Mutations in a nanobody modelled against an MmcQ/YjbR family protein

The surface covered by the nanobody (VHH) consisted of a helix bearing both acidic and nonpolar side chains, a neighbouring proline-containing loop and the start of another helix. The target was an MmcQ/YjbR family DNA-binding protein from the Terrabacteria group, possibly a single domain of it. All structures and outcomes described here were computed, and none was measured in an experiment.

Target sequence: MSPSDRPSSPAVWARLRAICEALPGTTHKISHGELAWSVGEGRKARQFATTWDHHHDDRNGVLFAAPPGAQEQLVAGTPDHYFRPPYYGVRGWVGMYLDVADVDWDVVELHLGDAHQHTRG

Starting nanobody: QVQLQESGGGLVQPGGSLRLSCAASGFDLSKALMRWYRQAPGEEREFVAFIFSIGGRINYADSVKGRFTISRDNGKNTLYLQMNSLKPEDTAVYFCVAYTIYGRRSWGQGTQVTVSS

Residues are numbered sequentially along each chain, not by an antibody scheme. In the starting model, binder L33, F50 and F52 rested against target D106, while binder R35 formed salt bridges with target D104 and D106, and binder R57 with target E109. CDR3 reached from the helix across to the loop at target P67. Each round mutated the best design so far, called the reference, and was compared with it. Mutations always refer to the binder.

Round 1. L33->V in CDR1 was predicted to weaken binding greatly. Leucine had packed against target D106, and with the shorter, branched valine no reliable pose was found. The contacts did not explain so large an effect from so modest a change. The starting design remained the reference.

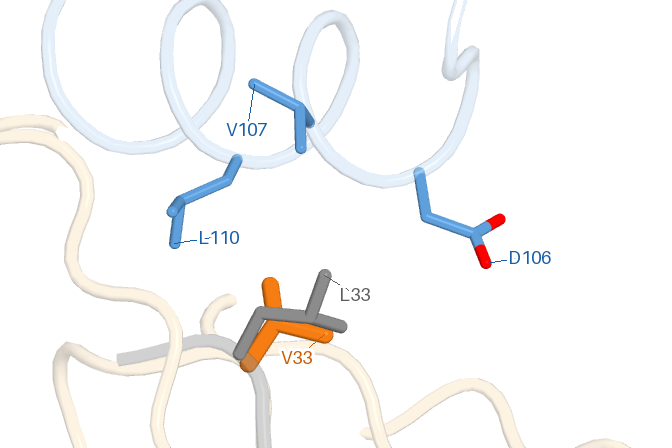
L33->V laid onto the earlier design's pose near target D106, V107 and L110, with the old side chain gray, the new one orange and target residues blue. Dashes in these pictures mark polar contacts in a single prediction; a bond that most other predictions lack is treated as absent in the text.

Round 2. F50->M and I54->K in CDR2, with Y102->K in CDR3, came out far behind in the prediction and were dropped. F50 had lain against target D106, I54 against G113, and Y102 over G69, A70 and Q73. The variant had no dependable placement. Charged lysines may have suited these uncharged patches poorly, but the mutations were not tested separately.

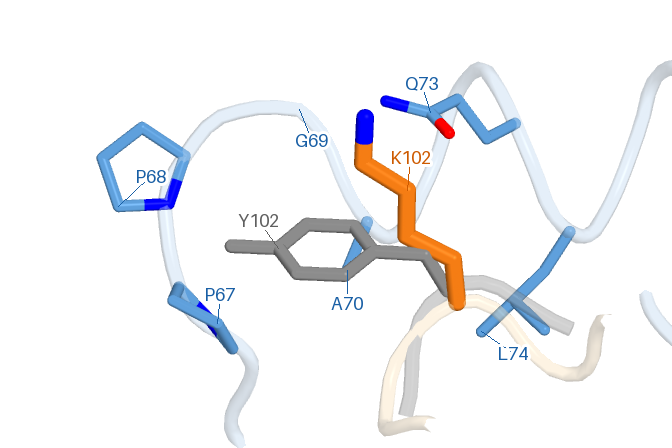
Y102->K laid onto the earlier design's pose, beside target P67 to A70, Q73 and L74.

Round 3. L33->A, F50->A and the CDR3 mutation R104->K were together predicted to destabilize the complex severely, and no convincing pose emerged. The alanines removed much of the bulk against target D106, whereas binder R104 had only grazed target Q73. Lost packing was a plausible, unproven cause. The reference was unchanged.

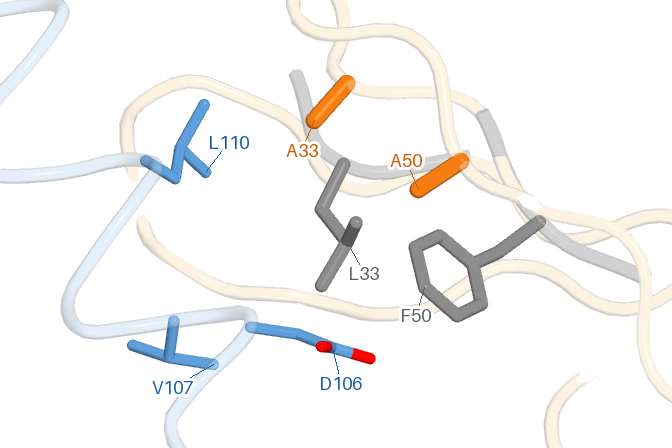
L33->A and F50->A with target D106, V107 and L110.

Round 4. With I101->Y in CDR3, predicted affinity decreased sharply. Isoleucine had sat among target P67, L110 and D114, where the loop met the helix. The tyrosine variant could not be placed with confidence, suggesting that a large ring with a hydroxyl did not fit this junction. Isoleucine was kept.

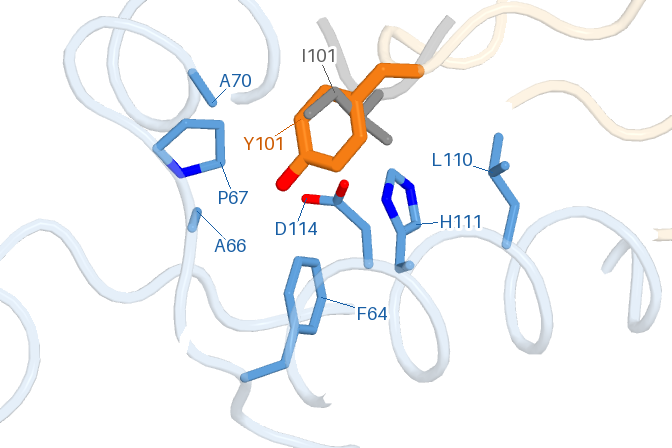
I101->Y among target residues including P67, L110, H111 and D114.

Round 5. I101->L left predicted affinity essentially unchanged. Leucine packed on the same target residues, P67, L110 and D114, and binder Y102 gained a hydrogen bond to the backbone of target P68 without evident benefit. The junction appeared to accept another aliphatic side chain of equal size. The mutation was not adopted.

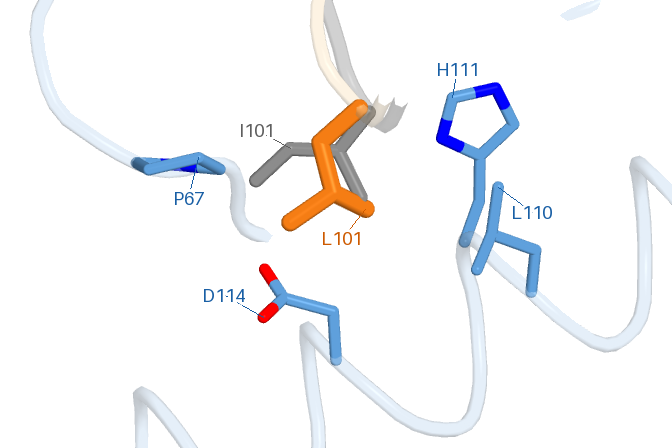
I101->L with target P67, L110, H111 and D114.

Round 6. L33->V, I54->F and Y102->F together came out ahead in the prediction and became the reference. V33 touched target V107 and L110 as well as D106. Where I54 had met only target G113, F54 spread over L110, G113, D114 and Q117, probably because glycine leaves room for a ring to lie on the helix. F102 kept the tyrosine's contacts with target G69, A70 and Q73. Binder K31 gained a salt bridge with target D114 and a hydrogen bond to Q117, while binder Y99 lost its packing on L110. No single mutation could be credited, but the valine that had fared badly alone was accommodated in this company.

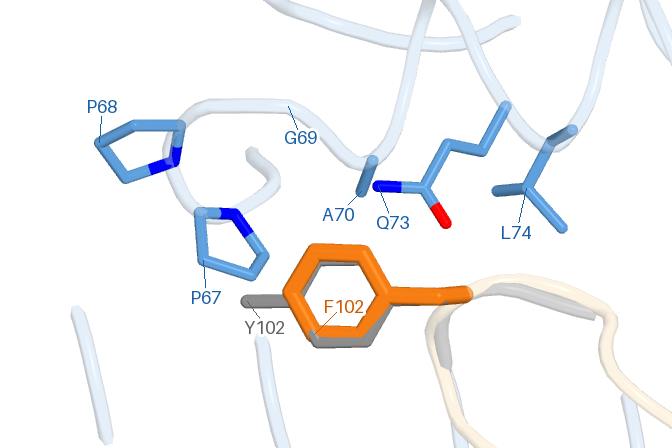
Y102->F beside target P67 to A70, Q73 and L74.

Round 7. I101->V came out about level in the prediction, so the reference stood. Valine still reached target P67, L110 and D114, and binder F102 added contact with P67. Binder K31 lost its links to target D114 and Q117, and binder V33 lost V107. Either these changes offset one another or the lost contacts contributed little.

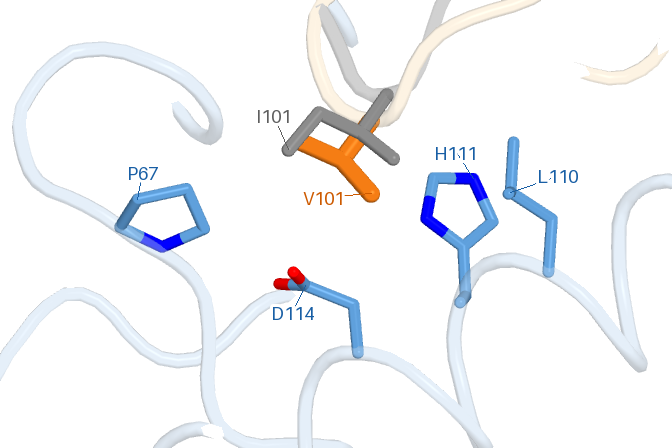
I101->V with target P67, L110, H111 and D114.

Round 8. F102->Y was predicted to weaken binding substantially and was discarded. Phenylalanine had covered target G69, A70 and Q73, and restoring the hydroxyl left no trustworthy pose. Phenylalanine therefore mattered in this background. The contacts did not show why, since tyrosine had occupied the same patch in the starting design.

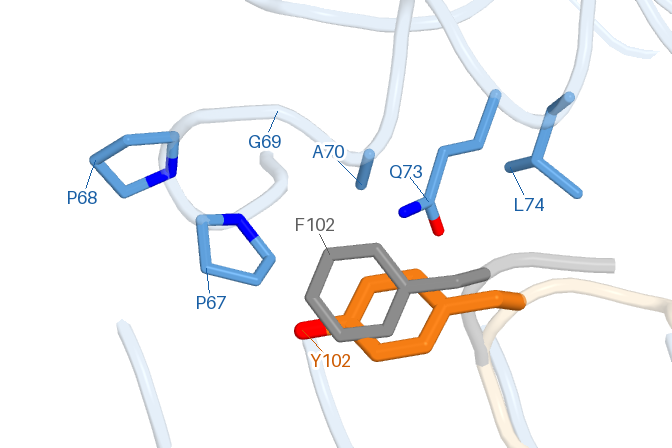
F102->Y beside target P67 to A70, Q73 and L74.

Round 9. Predicted affinity fell steeply with K31->V, F54->T and Y99->S, one mutation in each CDR. They removed the lysine paired with target D114 and Q117, the ring lying over G113, and the tyrosine that hydrogen-bonded to Y82 and packed on V107. No firm binding mode was found, and the loss could not be apportioned. The reference was retained.

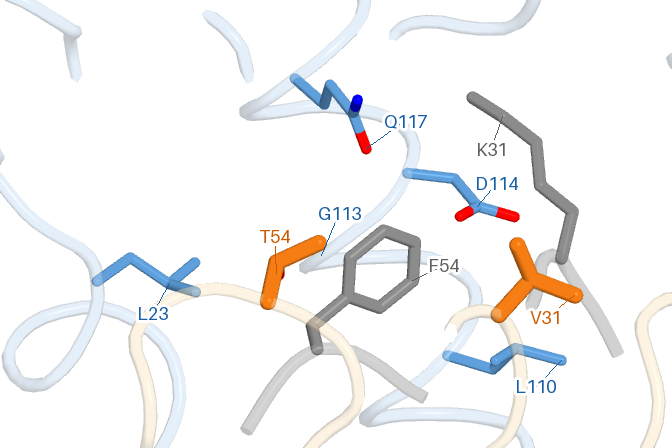
F54->T and K31->V with target L23, L110, G113, D114 and Q117.

Round 10. V33->D was predicted to destabilize the complex strongly, leaving its pose uncertain. Valine had nestled against target D106, V107 and L110. An aspartate there would bring a negative charge next to D106 and against nonpolar side chains, which probably accounted for the result. Valine stayed.

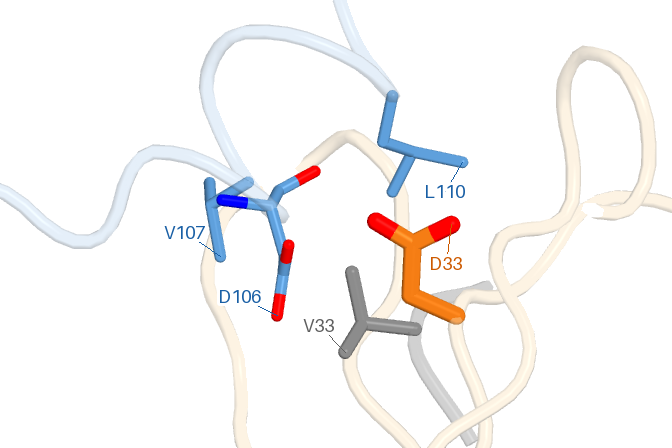
V33->D laid onto the earlier design's pose near target D106, V107 and L110.

Round 11. N59->D in CDR2, with T100->N and I101->G in CDR3, finished far behind in the prediction and was not carried forward. N59 and T100 had only brushed target D106 and L110, respectively, whereas I101 had filled the junction by P67. The variant lacked a reliable pose. Emptying that junction, loosening CDR3 with glycine or adding an acid near target D106 could each have contributed.

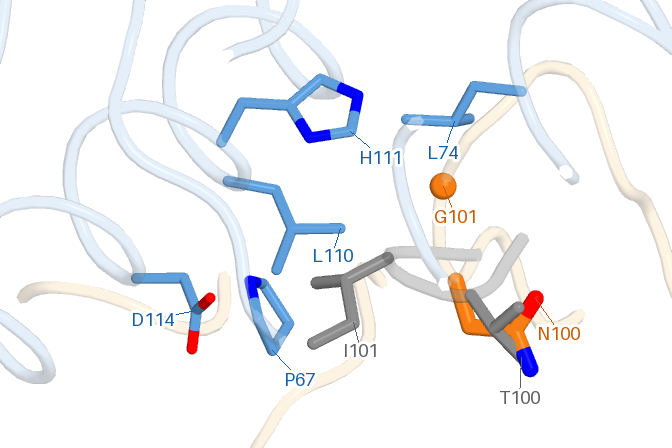
I101->G and T100->N laid onto the earlier design's pose, with target P67, L74, L110, H111 and D114.

Round 12. V33->L, F52->A and Y99->Q were jointly predicted to strengthen binding, and this variant became the reference. L33 retained target D106 and V107 but lost L110. A52 hardly reached target E109, on which F52 had packed. Q99 gave up the tyrosine's hydrogen bond to target Y82 and only skimmed V107 and L110. Binder K31 also lost its links to target D114 and Q117. The contacts thus did not explain the gain, although removing bulky rings may have eased crowding.

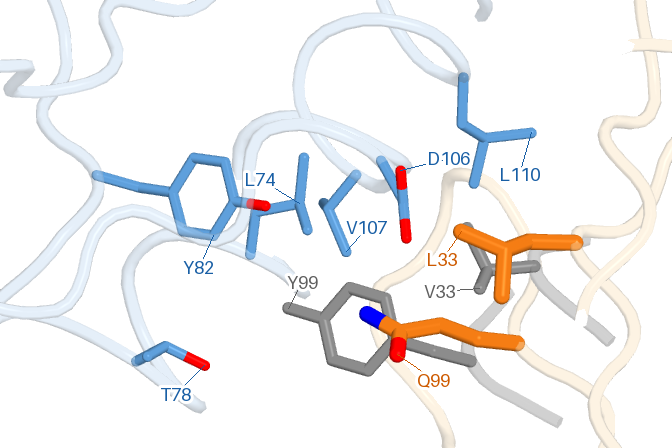
V33->L and Y99->Q with target L74, T78, Y82, D106, V107 and L110.

Round 13. K31->Y, R57->Q and I101->M caused a large decrease in predicted affinity, with no credible pose, and were set aside. K31 had been only marginally in contact, but R57 in CDR2 had formed salt bridges with target D106 and E109, which neutral glutamine could not replace. That loss was a plausible cause, as was a poor fit of the longer methionine among target P67, L110 and D114.

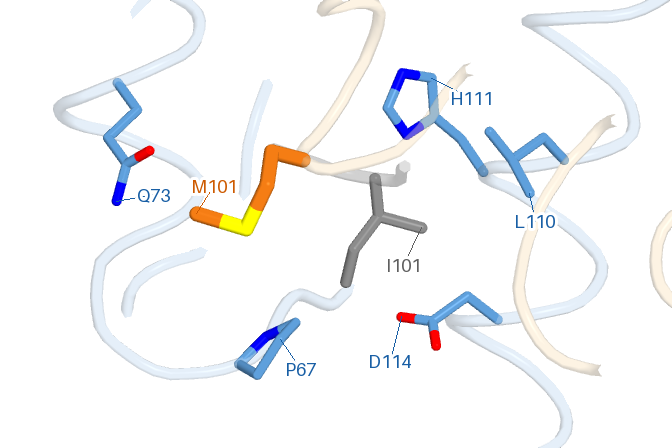
I101->M laid onto the earlier design's pose, with target P67, Q73, L110, H111 and D114.

Round 14. L33->V was predicted to stabilize the complex and was taken into the reference. Valine added target L110 to the leucine's contacts with D106 and V107, and binder K31 regained its salt bridge with target D114 and hydrogen bond to Q117. The smaller side chain may have let CDR1 settle better on the helix, but only with suitable neighbours, given the opposite result in round 1. Because this variant differed from the round 6 design only by A52 and Q99, it also tied the gain of round 12 to one or both of those residues.

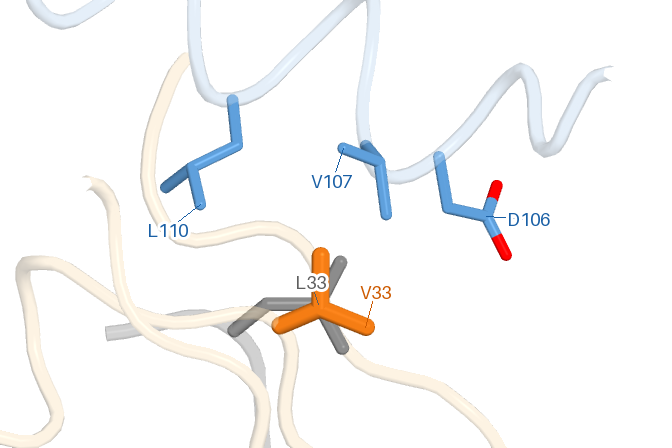
L33->V with target D106, V107 and L110.

Round 15. F102->Y made no appreciable difference to predicted binding, and phenylalanine was kept. Both rings packed on target G69, A70 and Q73. The mutation that had been so costly in round 8 was tolerated alongside binder A52 and Q99, suggesting that this interface was less sensitive to the hydroxyl.

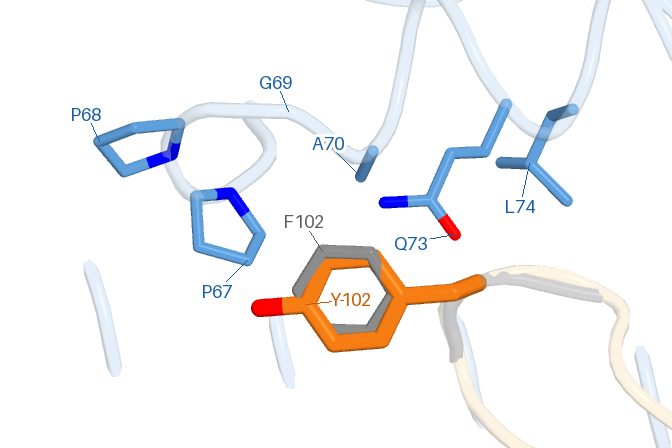
F102->Y beside target P67 to A70, Q73 and L74.

Round 16. F50->R, F54->A and R104->S were predicted to weaken binding markedly, so the reference held. R50 kept the packing on target D106 and added a salt bridge to it, while S104 traded a glancing contact with target Q73 for one with T78. Binder R105 paired with target D104, and binder Q99 and I101 gained packing on target V107 and H111, respectively. However, A54 made no lasting contact where the ring had covered target L110, G113, D114 and Q117, and binder K31 lost its polar links. The new salt bridges apparently failed to compensate for losses at that end of the helix.

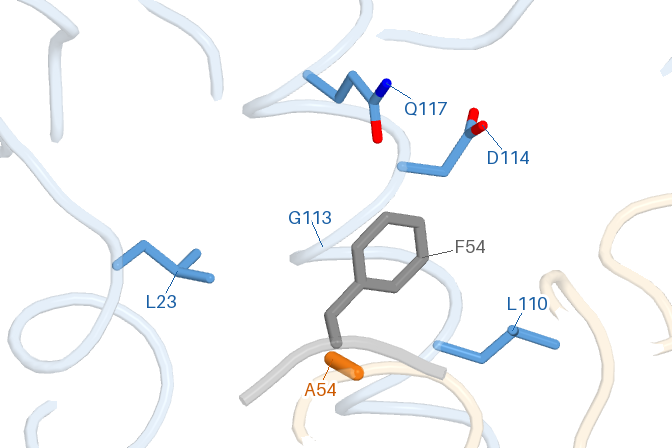
F54->A with target L23, L110, G113, D114 and Q117.

Round 17. F54->K, R57->Y and F102->Y came out far behind in the prediction, yielded no secure pose and were not kept. Tyrosine at 102 had been neutral on this reference, which pointed to the other mutations. Lysine replaced the flat ring over target G113, and tyrosine at 57 removed the charge that paired with target D106 and E109. Their separate effects remained unresolved.

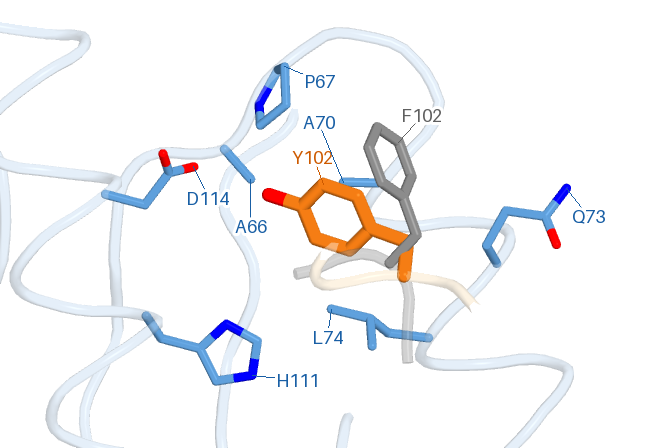
F102->Y with target residues including P67, A70, Q73 and L74.

The best design overall was that of round 14, carrying L33->V, F52->A, I54->F, Y99->Q and Y102->F. It came out far ahead of the starting design in the prediction, and its interface was modelled with confidence.

Final nanobody: QVQLQESGGGLVQPGGSLRLSCAASGFDLSKAVMRWYRQAPGEEREFVAFIASFGGRINYADSVKGRFTISRDNGKNTLYLQMNSLKPEDTAVYFCVAQTIFGRRSWGQGTQVTVSS

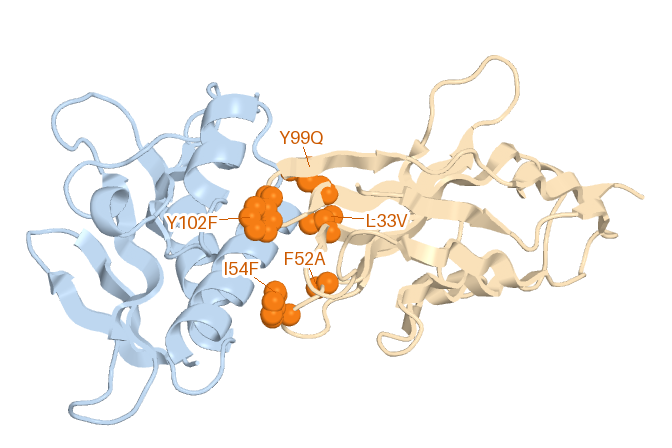
The whole final complex, with the target pale blue, the binder pale orange and the side chains that differ from the start as orange spheres.

The predictions favored a binder that combined nonpolar packing along the target helix with positive charges facing its acids. Binder R35 paired with target D104 and D106, and R57 with D106 and E109, while F50 packed on D106. R35 was never varied, and F50 and R57 were replaced only in combinations, all of which fared poorly. Binder K31 engaged target D114 and Q117, though these links appeared dispensable in some variants. The preferred packing came from valine at 33 against target D106, V107 and L110, phenylalanine at 54 over G113, isoleucine, leucine or valine at 101 between P67 and L110, and an aromatic ring at 102 over G69, A70 and Q73, most dependably phenylalanine. Alanine at 52 and glutamine at 99 were favored as a pair despite making little contact.

The predictions argued against an acid at 33 and tyrosine at 101. With less certainty, because the mutations came in groups, they also disfavored small or charged residues at 54, glycine or methionine at 101, and loss of the charge at 57. The preferences at 33 and 102 depended on the surrounding residues, so they are best rechecked whenever the rest of the interface changes.